The target is the fibronectin type-III domain of human Sushi, nidogen and EGF-like domain-containing protein 1.

Target sequence: PPANLTAARVTATSAHVVWDAPTPGSLLEAYVINVTTSQSTKSRYVPNGKLASYTVRDLLPGRRYQLSVIAVQSTELGPQHSEPAHLYIITSPRD

Starting nanobody, numbered sequentially along the chain: EVQLVESGGGLVQPGGSLTLSCAASGSTSNIFYMAWYRQAPGKKRELVAGIYLDGKINYMDSVKGRFTISRDNAKNSVYLQMNSLRAEDTAVYYCAAWALVIHTPDPFIVYWGQGTLVTVSS

Backbone model:
Amino acid sequence: PPANLTAARVTATSAHVVWDAPTPGSLLEAYVINVTTSQSTKSRYVPNGKLASYTVRDLLPGRRYQLSVIAVQSTELGPQHSEPAHLYIITSPRD
Amino acid sequence: EVQLVESGGGLVQPGGSLTLSCAASGSTSNIFYMAWYRQAPGKKRELVAGIYLDGKINYMDSVKGRFTISRDNAKNSVYLQMNSLRAEDTAVYYCAAWALVIHTPDPFIVYWGQGTLVTVSS
Repeated sequence: PPANLTAARVTATSAHVVWDAPTPGSLLEAYVINVTTSQSTKSRYVPNGKLASYTVRDLLPGRRYQLSVIAVQSTELGPQHSEPAHLYIITSPRD
Repeated sequence: EVQLVESGGGLVQPGGSLTLSCAASGSTSNIFYMAWYRQAPGKKRELVAGIYLDGKINYMDSVKGRFTISRDNAKNSVYLQMNSLRAEDTAVYYCAAWALVIHTPDPFIVYWGQGTLVTVSS
């Protein structure tokens, strides 16, 4: 799983999250970013395995979200995923 | 829900060629990887070739230089061009698609086609 997932900046409509950079020479293909509310989960496929940050946008103010970051690696049996790293955030109230 | 329909299998002479096709329909927007697997009688199913949404491709070693995977984004289809076929390539070939799911802990679901038989025989 991505290590040390934290929120670097949370606004009323966005969350910028960071995690430890992948080791140079890493075999990661991509990340999946899940944004979960009590009612739904939206998934984003990010085809860059070298990322150490992502900005989740289009969030509603004053809402609790669970953010999950999942690393994707190619194997001889097909794509495999890491255990998710989870982070809970609450967006700022409406301005 | 995704449905996969394979075509193009058949009987071919050693050294011959076939093109397998797989068309995906339904909720295809969350697919990030499509691939061909094969299974010969008494053997484990094995990954032959796959292609990611961003165009990255992988092949098993024994087919490199002989098989080419490609995709047509407009048709949600993937193709496997098989050249220089050998008896050991005889198998049922399955199309597979990996799609993102909204439920943890399983972020992926894999859809499978029904399989198409390829027989390489003189």

All structures and outcomes here are computed predictions about the interface, with nothing measured.

## L53W+P107G

What does L53W+P107G do, when the binder's L53 has no consistent partner and P107 rests against the target's I70 and H81? The modelled interaction gets much weaker, and the starting design stays. No reliable pose emerges, so the cause is unclear.

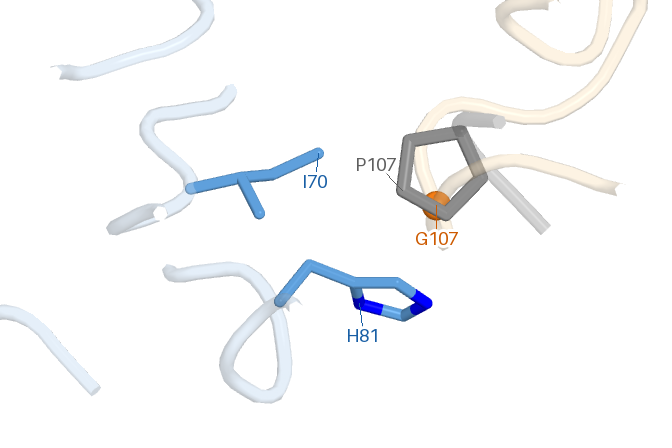
P107G beside target I70 and H81, with the old side chain gray, the new residue orange and the target blue. Only one of the repeated predictions is pictured each time, with dashes for its possible hydrogen bonds; some don't hold up in repeat predictions, and the text doesn't count them.

## Y33F+K56R+W98Y

Binder Y33 and W98 both touch target P79, while K56 forms a salt bridge and a backbone hydrogen bond with target E29. How does Y33F+K56R+W98Y fare? It weakens the modelled interaction. Both new rings still meet P79 and arginine keeps the salt bridge, but the hydrogen bond disappears, which may contribute.

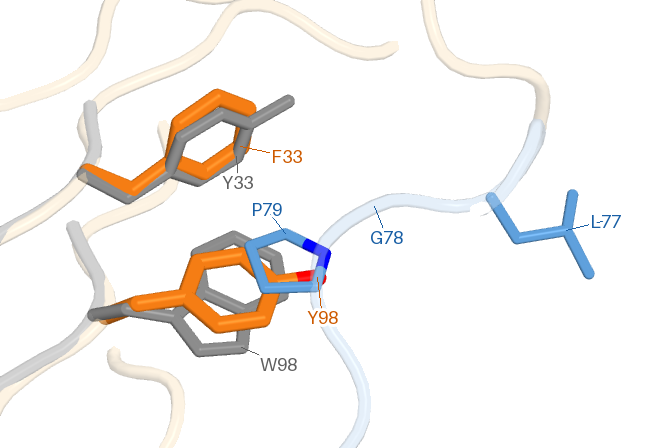
W98Y and Y33F near target L77, G78 and P79.

## D54V+F108Y

Binder D54 lies against target P47, and F108 sits among target V72, P79, Q80 and H81. What follows from D54V+F108Y? The modelled interaction gets weaker. This candidate cannot be placed with confidence, so neither substitution can be singled out.

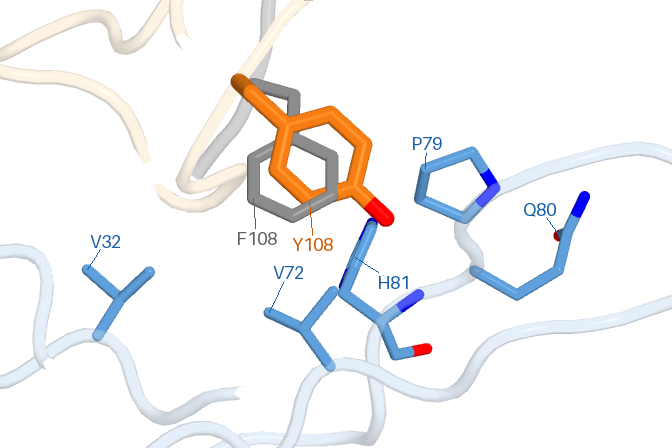
F108Y among target V72, P79, Q80 and H81.

## F32W+L53Y+F108Y

What about F32W+L53Y+F108Y? It enlarges that same F108, the unengaged L53, and F32, which touches target Y45 and P79. The modelled interaction becomes far weaker, with no dependable pose. Both candidates carrying F108Y lose ground, hinting that its site tolerates an added hydroxyl poorly.

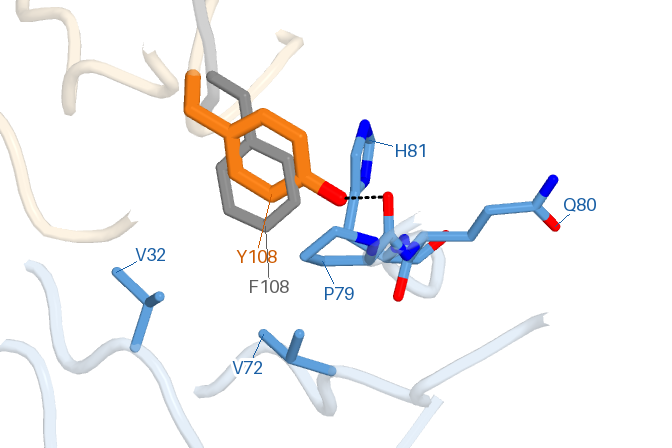
F108Y with target V32, V72 and P79 to H81.

## Y52N+P107S

Binder Y52 contacts target E29 and P79 and hydrogen-bonds to S74, while P107 meets target I70 and H81. What happens with the small polar side chains of Y52N+P107S? The result is a weaker modelled interaction. The pose is uncertain, though removing two rings plausibly costs packing surface.

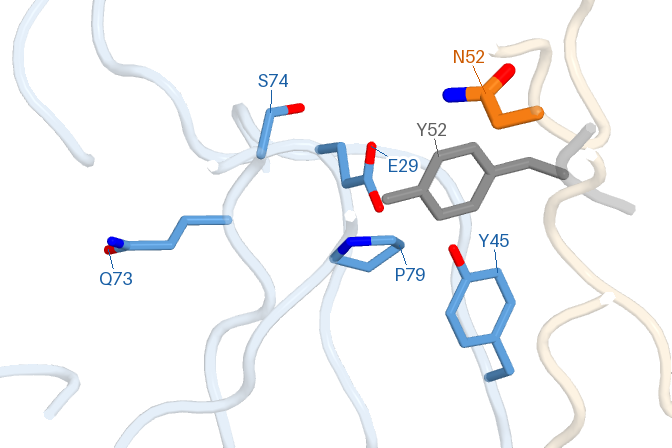
Y52N near target E29, S74 and P79.

## Y52F+I102V

Y52F+I102V removes the hydroxyl that bonds to target S74 and shortens I102, which touches target T41 and bonds to it through the backbone. Does it matter? The modelled interaction is about the same, so the starting design remains.

F52 still contacts target E29, S74 and P79, suggesting that the ring matters more than its hydroxyl. V102 only grazes target T41 and S43, and binder D106 gains a hydrogen bond to target H81.

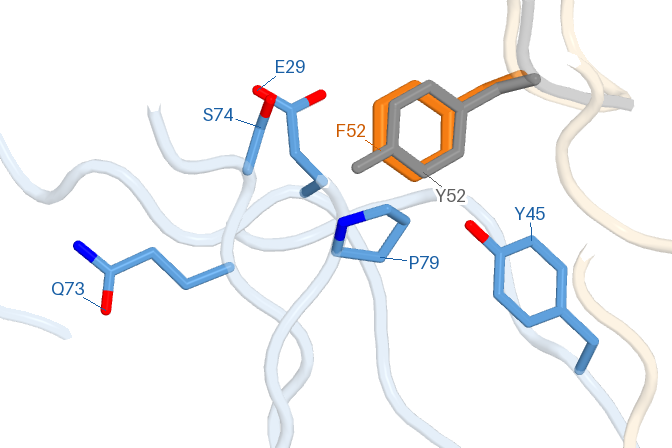
Y52F near target E29, S74 and P79.

## F32I+D54L

Binder F32 meets target Y45 and P79, and D54 meets target P47. How do the branched side chains of F32I+D54L compare? They leave the modelled interaction weaker. Isoleucine may be a poor stand-in for a flat ring, but there is no trustworthy pose to check.

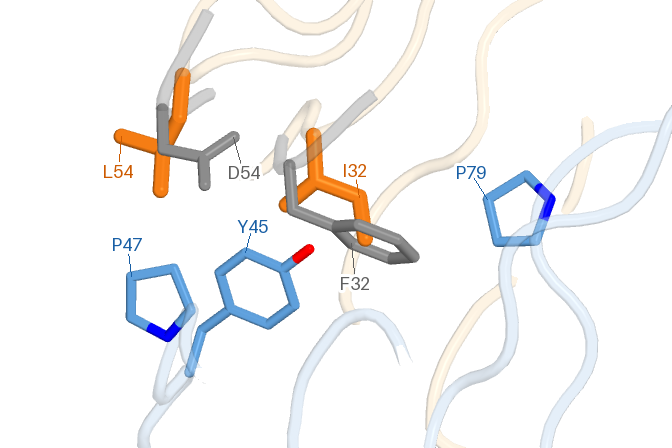
F32I and D54L beside target Y45, P47 and P79.

## L100Y+V101L+F108H

Binder L100 covers target V32, S43 and Y45, V101 brushes S43, and F108 occupies the patch around target Q80. Where does L100Y+V101L+F108H lead? To a much weaker modelled interaction and an unresolved pose. Making two hydrophobic contact residues more polar is one possible cause.

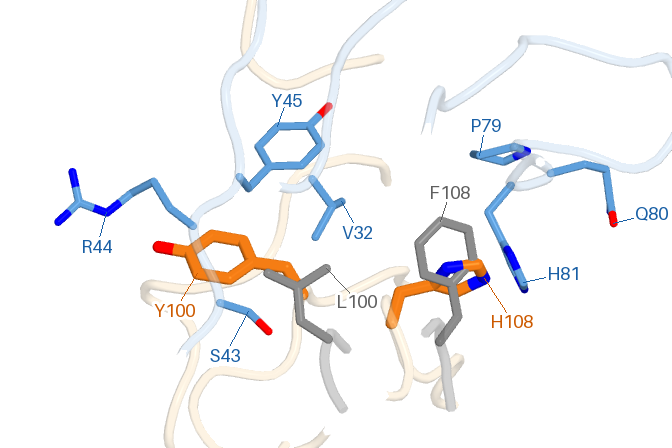
F108H and L100Y with target V32, S43, Y45 and P79 to H81.

## L53I+K56R+I102G

What comes of L53I+K56R+I102G, given that L53 lacks a steady contact, K56 pairs with target E29 and I102 holds target T41? The modelled interaction gets stronger, and this becomes the best design so far.

I53 now reaches target Y45, and R56 hydrogen-bonds to Y45 while keeping the salt bridge. G102 largely lets go of T41, but binder H103 gains a backbone hydrogen bond to target N34, and binder T104 meets target P84. Glycine's flexibility may let this CDR3 loop resettle, although no substitution is tested alone.

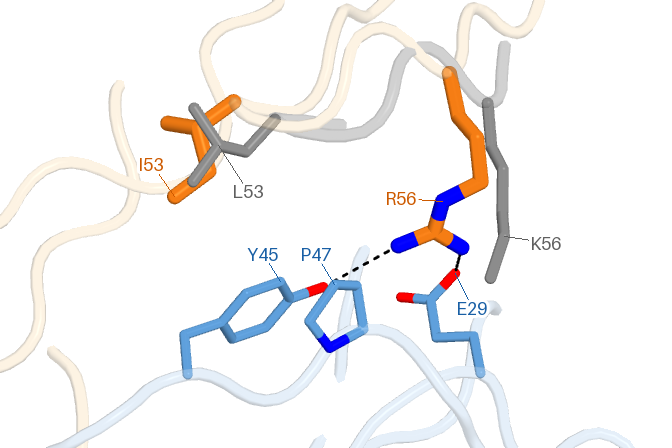
K56R and L53I beside target E29, Y45 and P47.

## I53R+L100D

In this new design, I53 and L100 both touch target Y45, with L100 also covering V32 and S43. What happens when I53R+L100D gives them charges? The modelled interaction weakens.

R53 finds no lasting partner, D100 trades leucine's packing for a hydrogen bond to S43, and binder F108 slips off target P79 and Q80. The surface around V32 and Y45 probably prefers nonpolar cover.

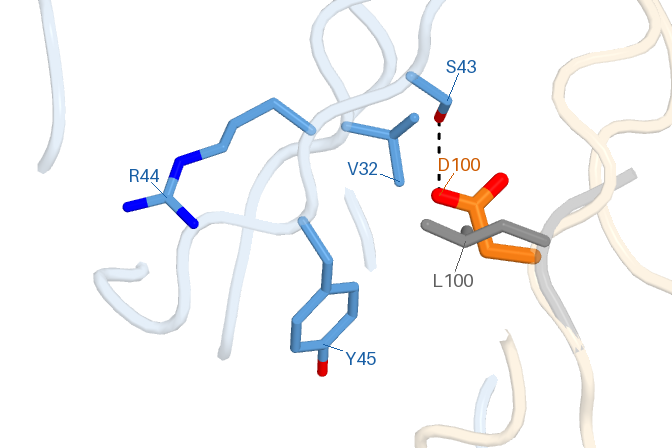
L100D against target V32, S43 and Y45.

## Y52W+T104P+P105Y

Binder Y52 engages target E29 and P79, T104 touches target P84, and P105 skims target H81. Does Y52W+T104P+P105Y shift the balance? The modelled interaction hardly changes, and the candidate is set aside. W52 spans target E29, V72, S74 and P79, suggesting room for a larger ring, while P104 and Y105 make only glancing contacts.

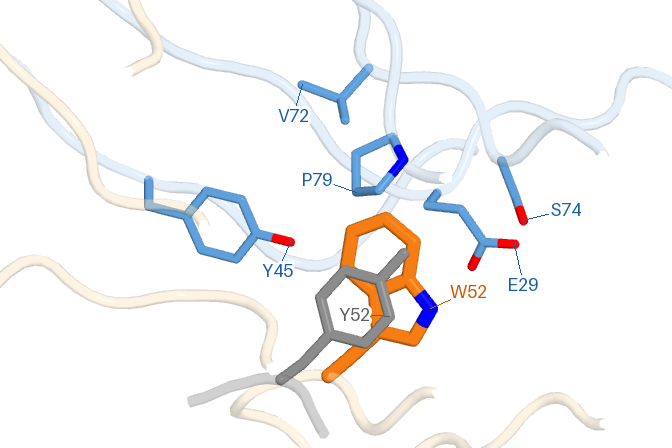
Y52W among target E29, V72, S74 and P79.

## F32Y+D54E

What is the effect of F32Y+D54E, where F32 touches target Y45 and P79 and D54 touches target P47? The modelled interaction holds level, so neither is kept. Y32 retains only Y45, while the longer E54 keeps P47 and hydrogen-bonds to Y45. CDR3 contacts also shuffle, and gains may simply offset losses.

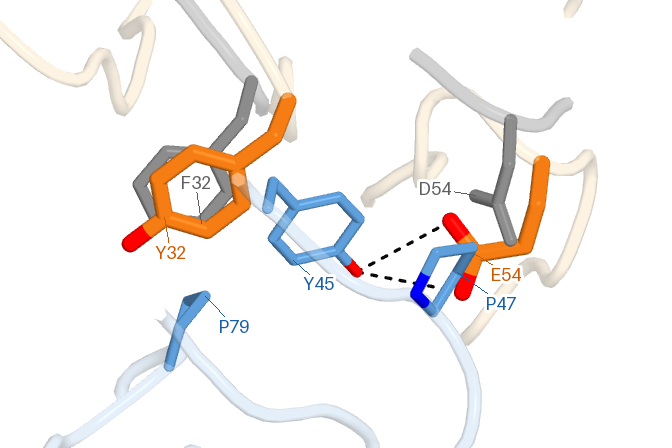
D54E and F32Y beside target Y45, P47 and P79.

## W98M+H103Q+F108N

Binder W98 lies against target P79 and bonds to its backbone, H103 bonds to target N34, and F108 lines target P79 to H81. How does W98M+H103Q+F108N do? The modelled interaction gets far weaker. No convincing pose remains, but losing two aromatic rings around P79 is a plausible reason.

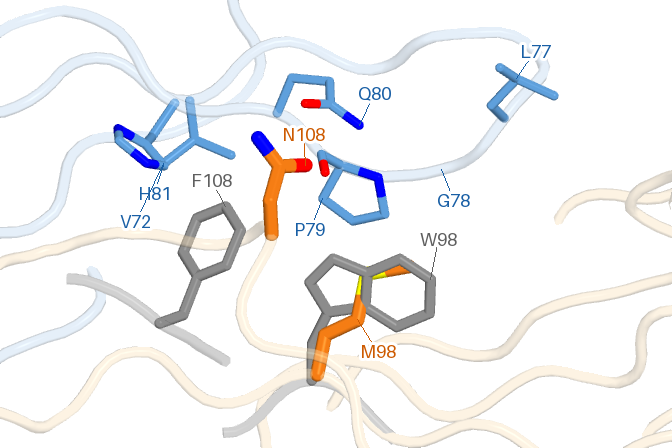
F108N and W98M near target P79, Q80 and H81, overlaid on the earlier design's pose.

## Y52M+P105W

What if Y52M+P105W replaces the ring against target E29 and P79, along with the proline skimming target H81? The modelled interaction comes out weaker. M52 keeps E29 but misses P79, W105 still only brushes H81, and binder T104 leaves target P84. A flexible chain seems to fill position 52 less well than a ring.

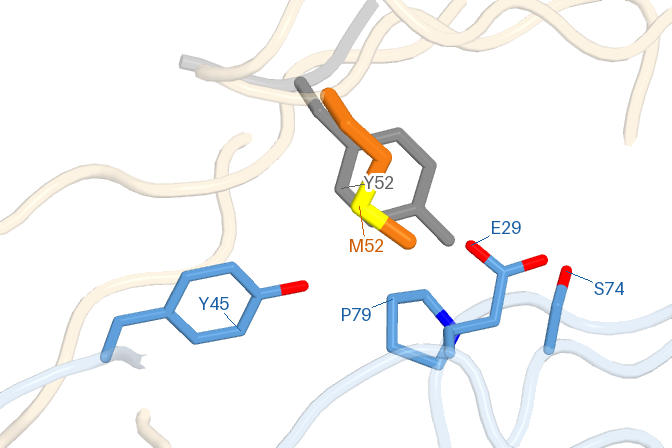
Y52M near target E29, S74 and P79.

## Y33S+R56N+P107T

Binder Y33 touches target P79, R56 bonds to target E29 and Y45, and P107 meets target I70 and H81. What does Y33S+R56N+P107T bring? A sharply weaker modelled interaction, without a reliable pose. Neutral asparagine cannot form the salt bridge, though lost packing at the other two sites could matter as much.

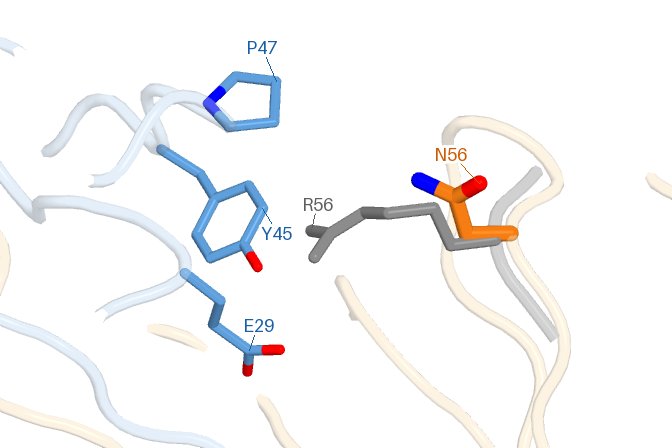
R56N near target E29 and Y45, overlaid on the earlier design's pose.

## G102S+D106L

Binder G102 only grazes target T41 and S43, as D106 does target H81. Does G102S+D106L make a difference? It makes the modelled interaction weaker.

S102 settles against T41 and L106 remains peripheral, while binder H103, T104 and F108 lose contacts with target N34, P84 and P79, respectively. This fits the idea that glycine helps arrange the loop, without isolating its role.

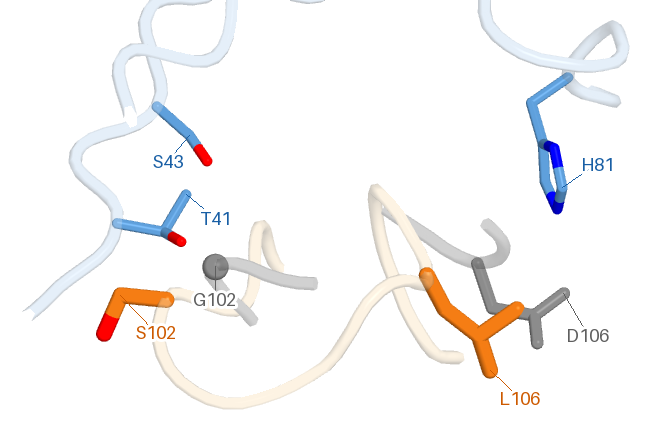
G102S and D106L with target T41, S43 and H81.

## D54T+W98Y

Binder D54 rests on target P47, while W98 touches target P79 and bonds to its backbone. How does D54T+W98Y compare? The modelled interaction strengthens, making this the best design so far.

T54 and Y98 keep the same packing partners, although the backbone bond goes. Elsewhere, binder L47 reaches target L77, R56 bonds to target S74, and P107 meets target V32. The gain may come from a small shift in overall fit. W98Y also appears in an earlier losing candidate, so it cannot take the credit alone.

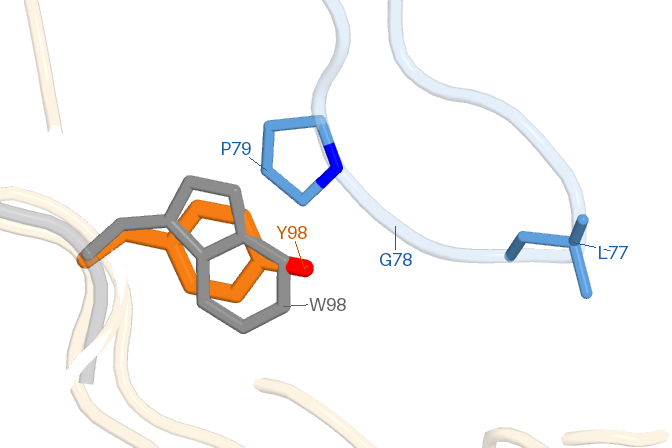
W98Y beside target L77, G78 and P79.

## H103N+T104P+P105Y

Binder H103 and T104 now both hydrogen-bond to target N34, and T104 and P105 touch target P84. What changes with H103N+T104P+P105Y? The modelled interaction stays much the same, and the substitutions are dropped. N103 keeps the backbone bond, while P104 meets target T41 and Y105 meets target H86. This stretch apparently has more than one workable arrangement.

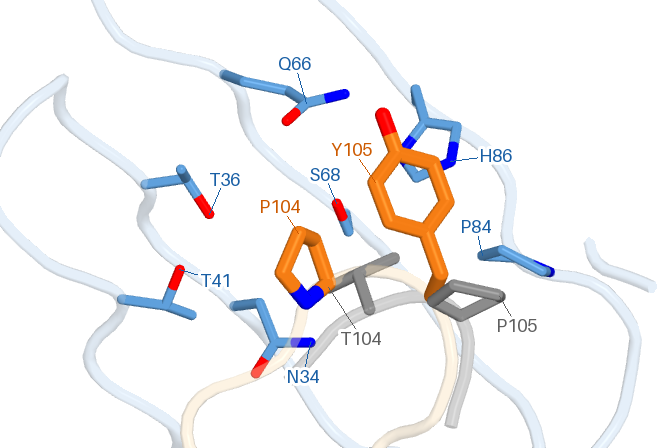
T104P and P105Y near target N34, T41, P84 and H86.

## Y52R+L100A

Binder Y52 engages target E29, S74 and P79, and L100 covers target V32, S43 and Y45. What results from Y52R+L100A? The modelled interaction is much weaker.

R52 forms a salt bridge with E29 but loses P79 and S74, and A100 scarcely reaches S43. Binder R56 and H103 also lose hydrogen bonds. The new charge pair seems unable to repay those losses.

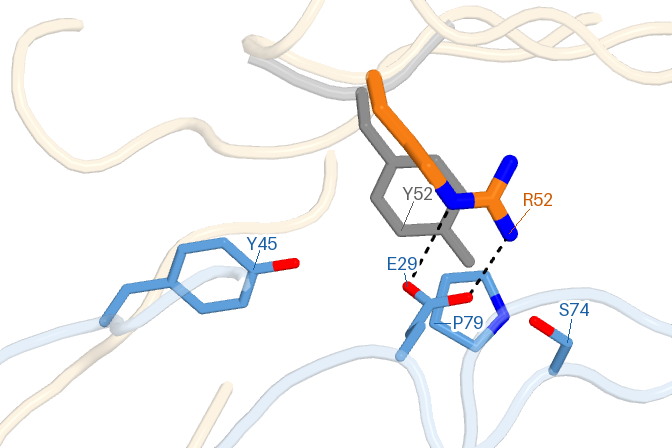
Y52R near target E29, S74 and P79.

## What the predictions favor

The overall best design carries L53I+D54T+K56R+W98Y+I102G. Its modelled interaction is far stronger than the starting design's, with moderate confidence in the predicted interface.

Final sequence: EVQLVESGGGLVQPGGSLTLSCAASGSTSNIFYMAWYRQAPGKKRELVAGIYITGRINYMDSVKGRFTISRDNAKNSVYLQMNSLRAEDTAVYYCAAYALVGHTPDPFIVYWGQGTLVTVSS

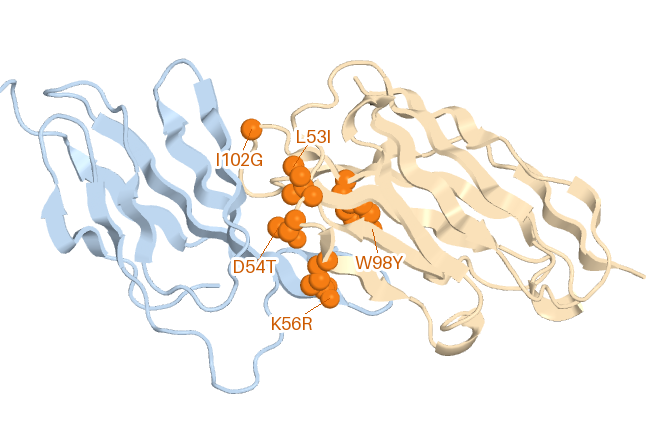
The final complex, with the target pale blue, the binder pale orange and the changed side chains as orange spheres.

Because substitutions always come in groups here, preferences at single positions are inferences. The predictions favor aromatic rings around target P79, supplied by binder positions 32, 33, 52, 98 and 108. Position 52 appears to accept phenylalanine, tyrosine or tryptophan, whereas every candidate replacing F108 does worse.

They also favor nonpolar cover on the target's strands, with binder I53 and L100 against target Y45, and binder P107 against target V32, I70 and H81. A positive side chain at binder position 56 complements target E29. In CDR3, glycine at 102 accompanies backbone bonds to target S43 and N34, while positions 103 to 105 allow variety.

The changes to avoid, by these predictions, are trading the rings around target P79 for nonaromatic side chains, removing the binder's charge at 56, replacing P107 or F108, and making L100 tiny, charged or bulkier.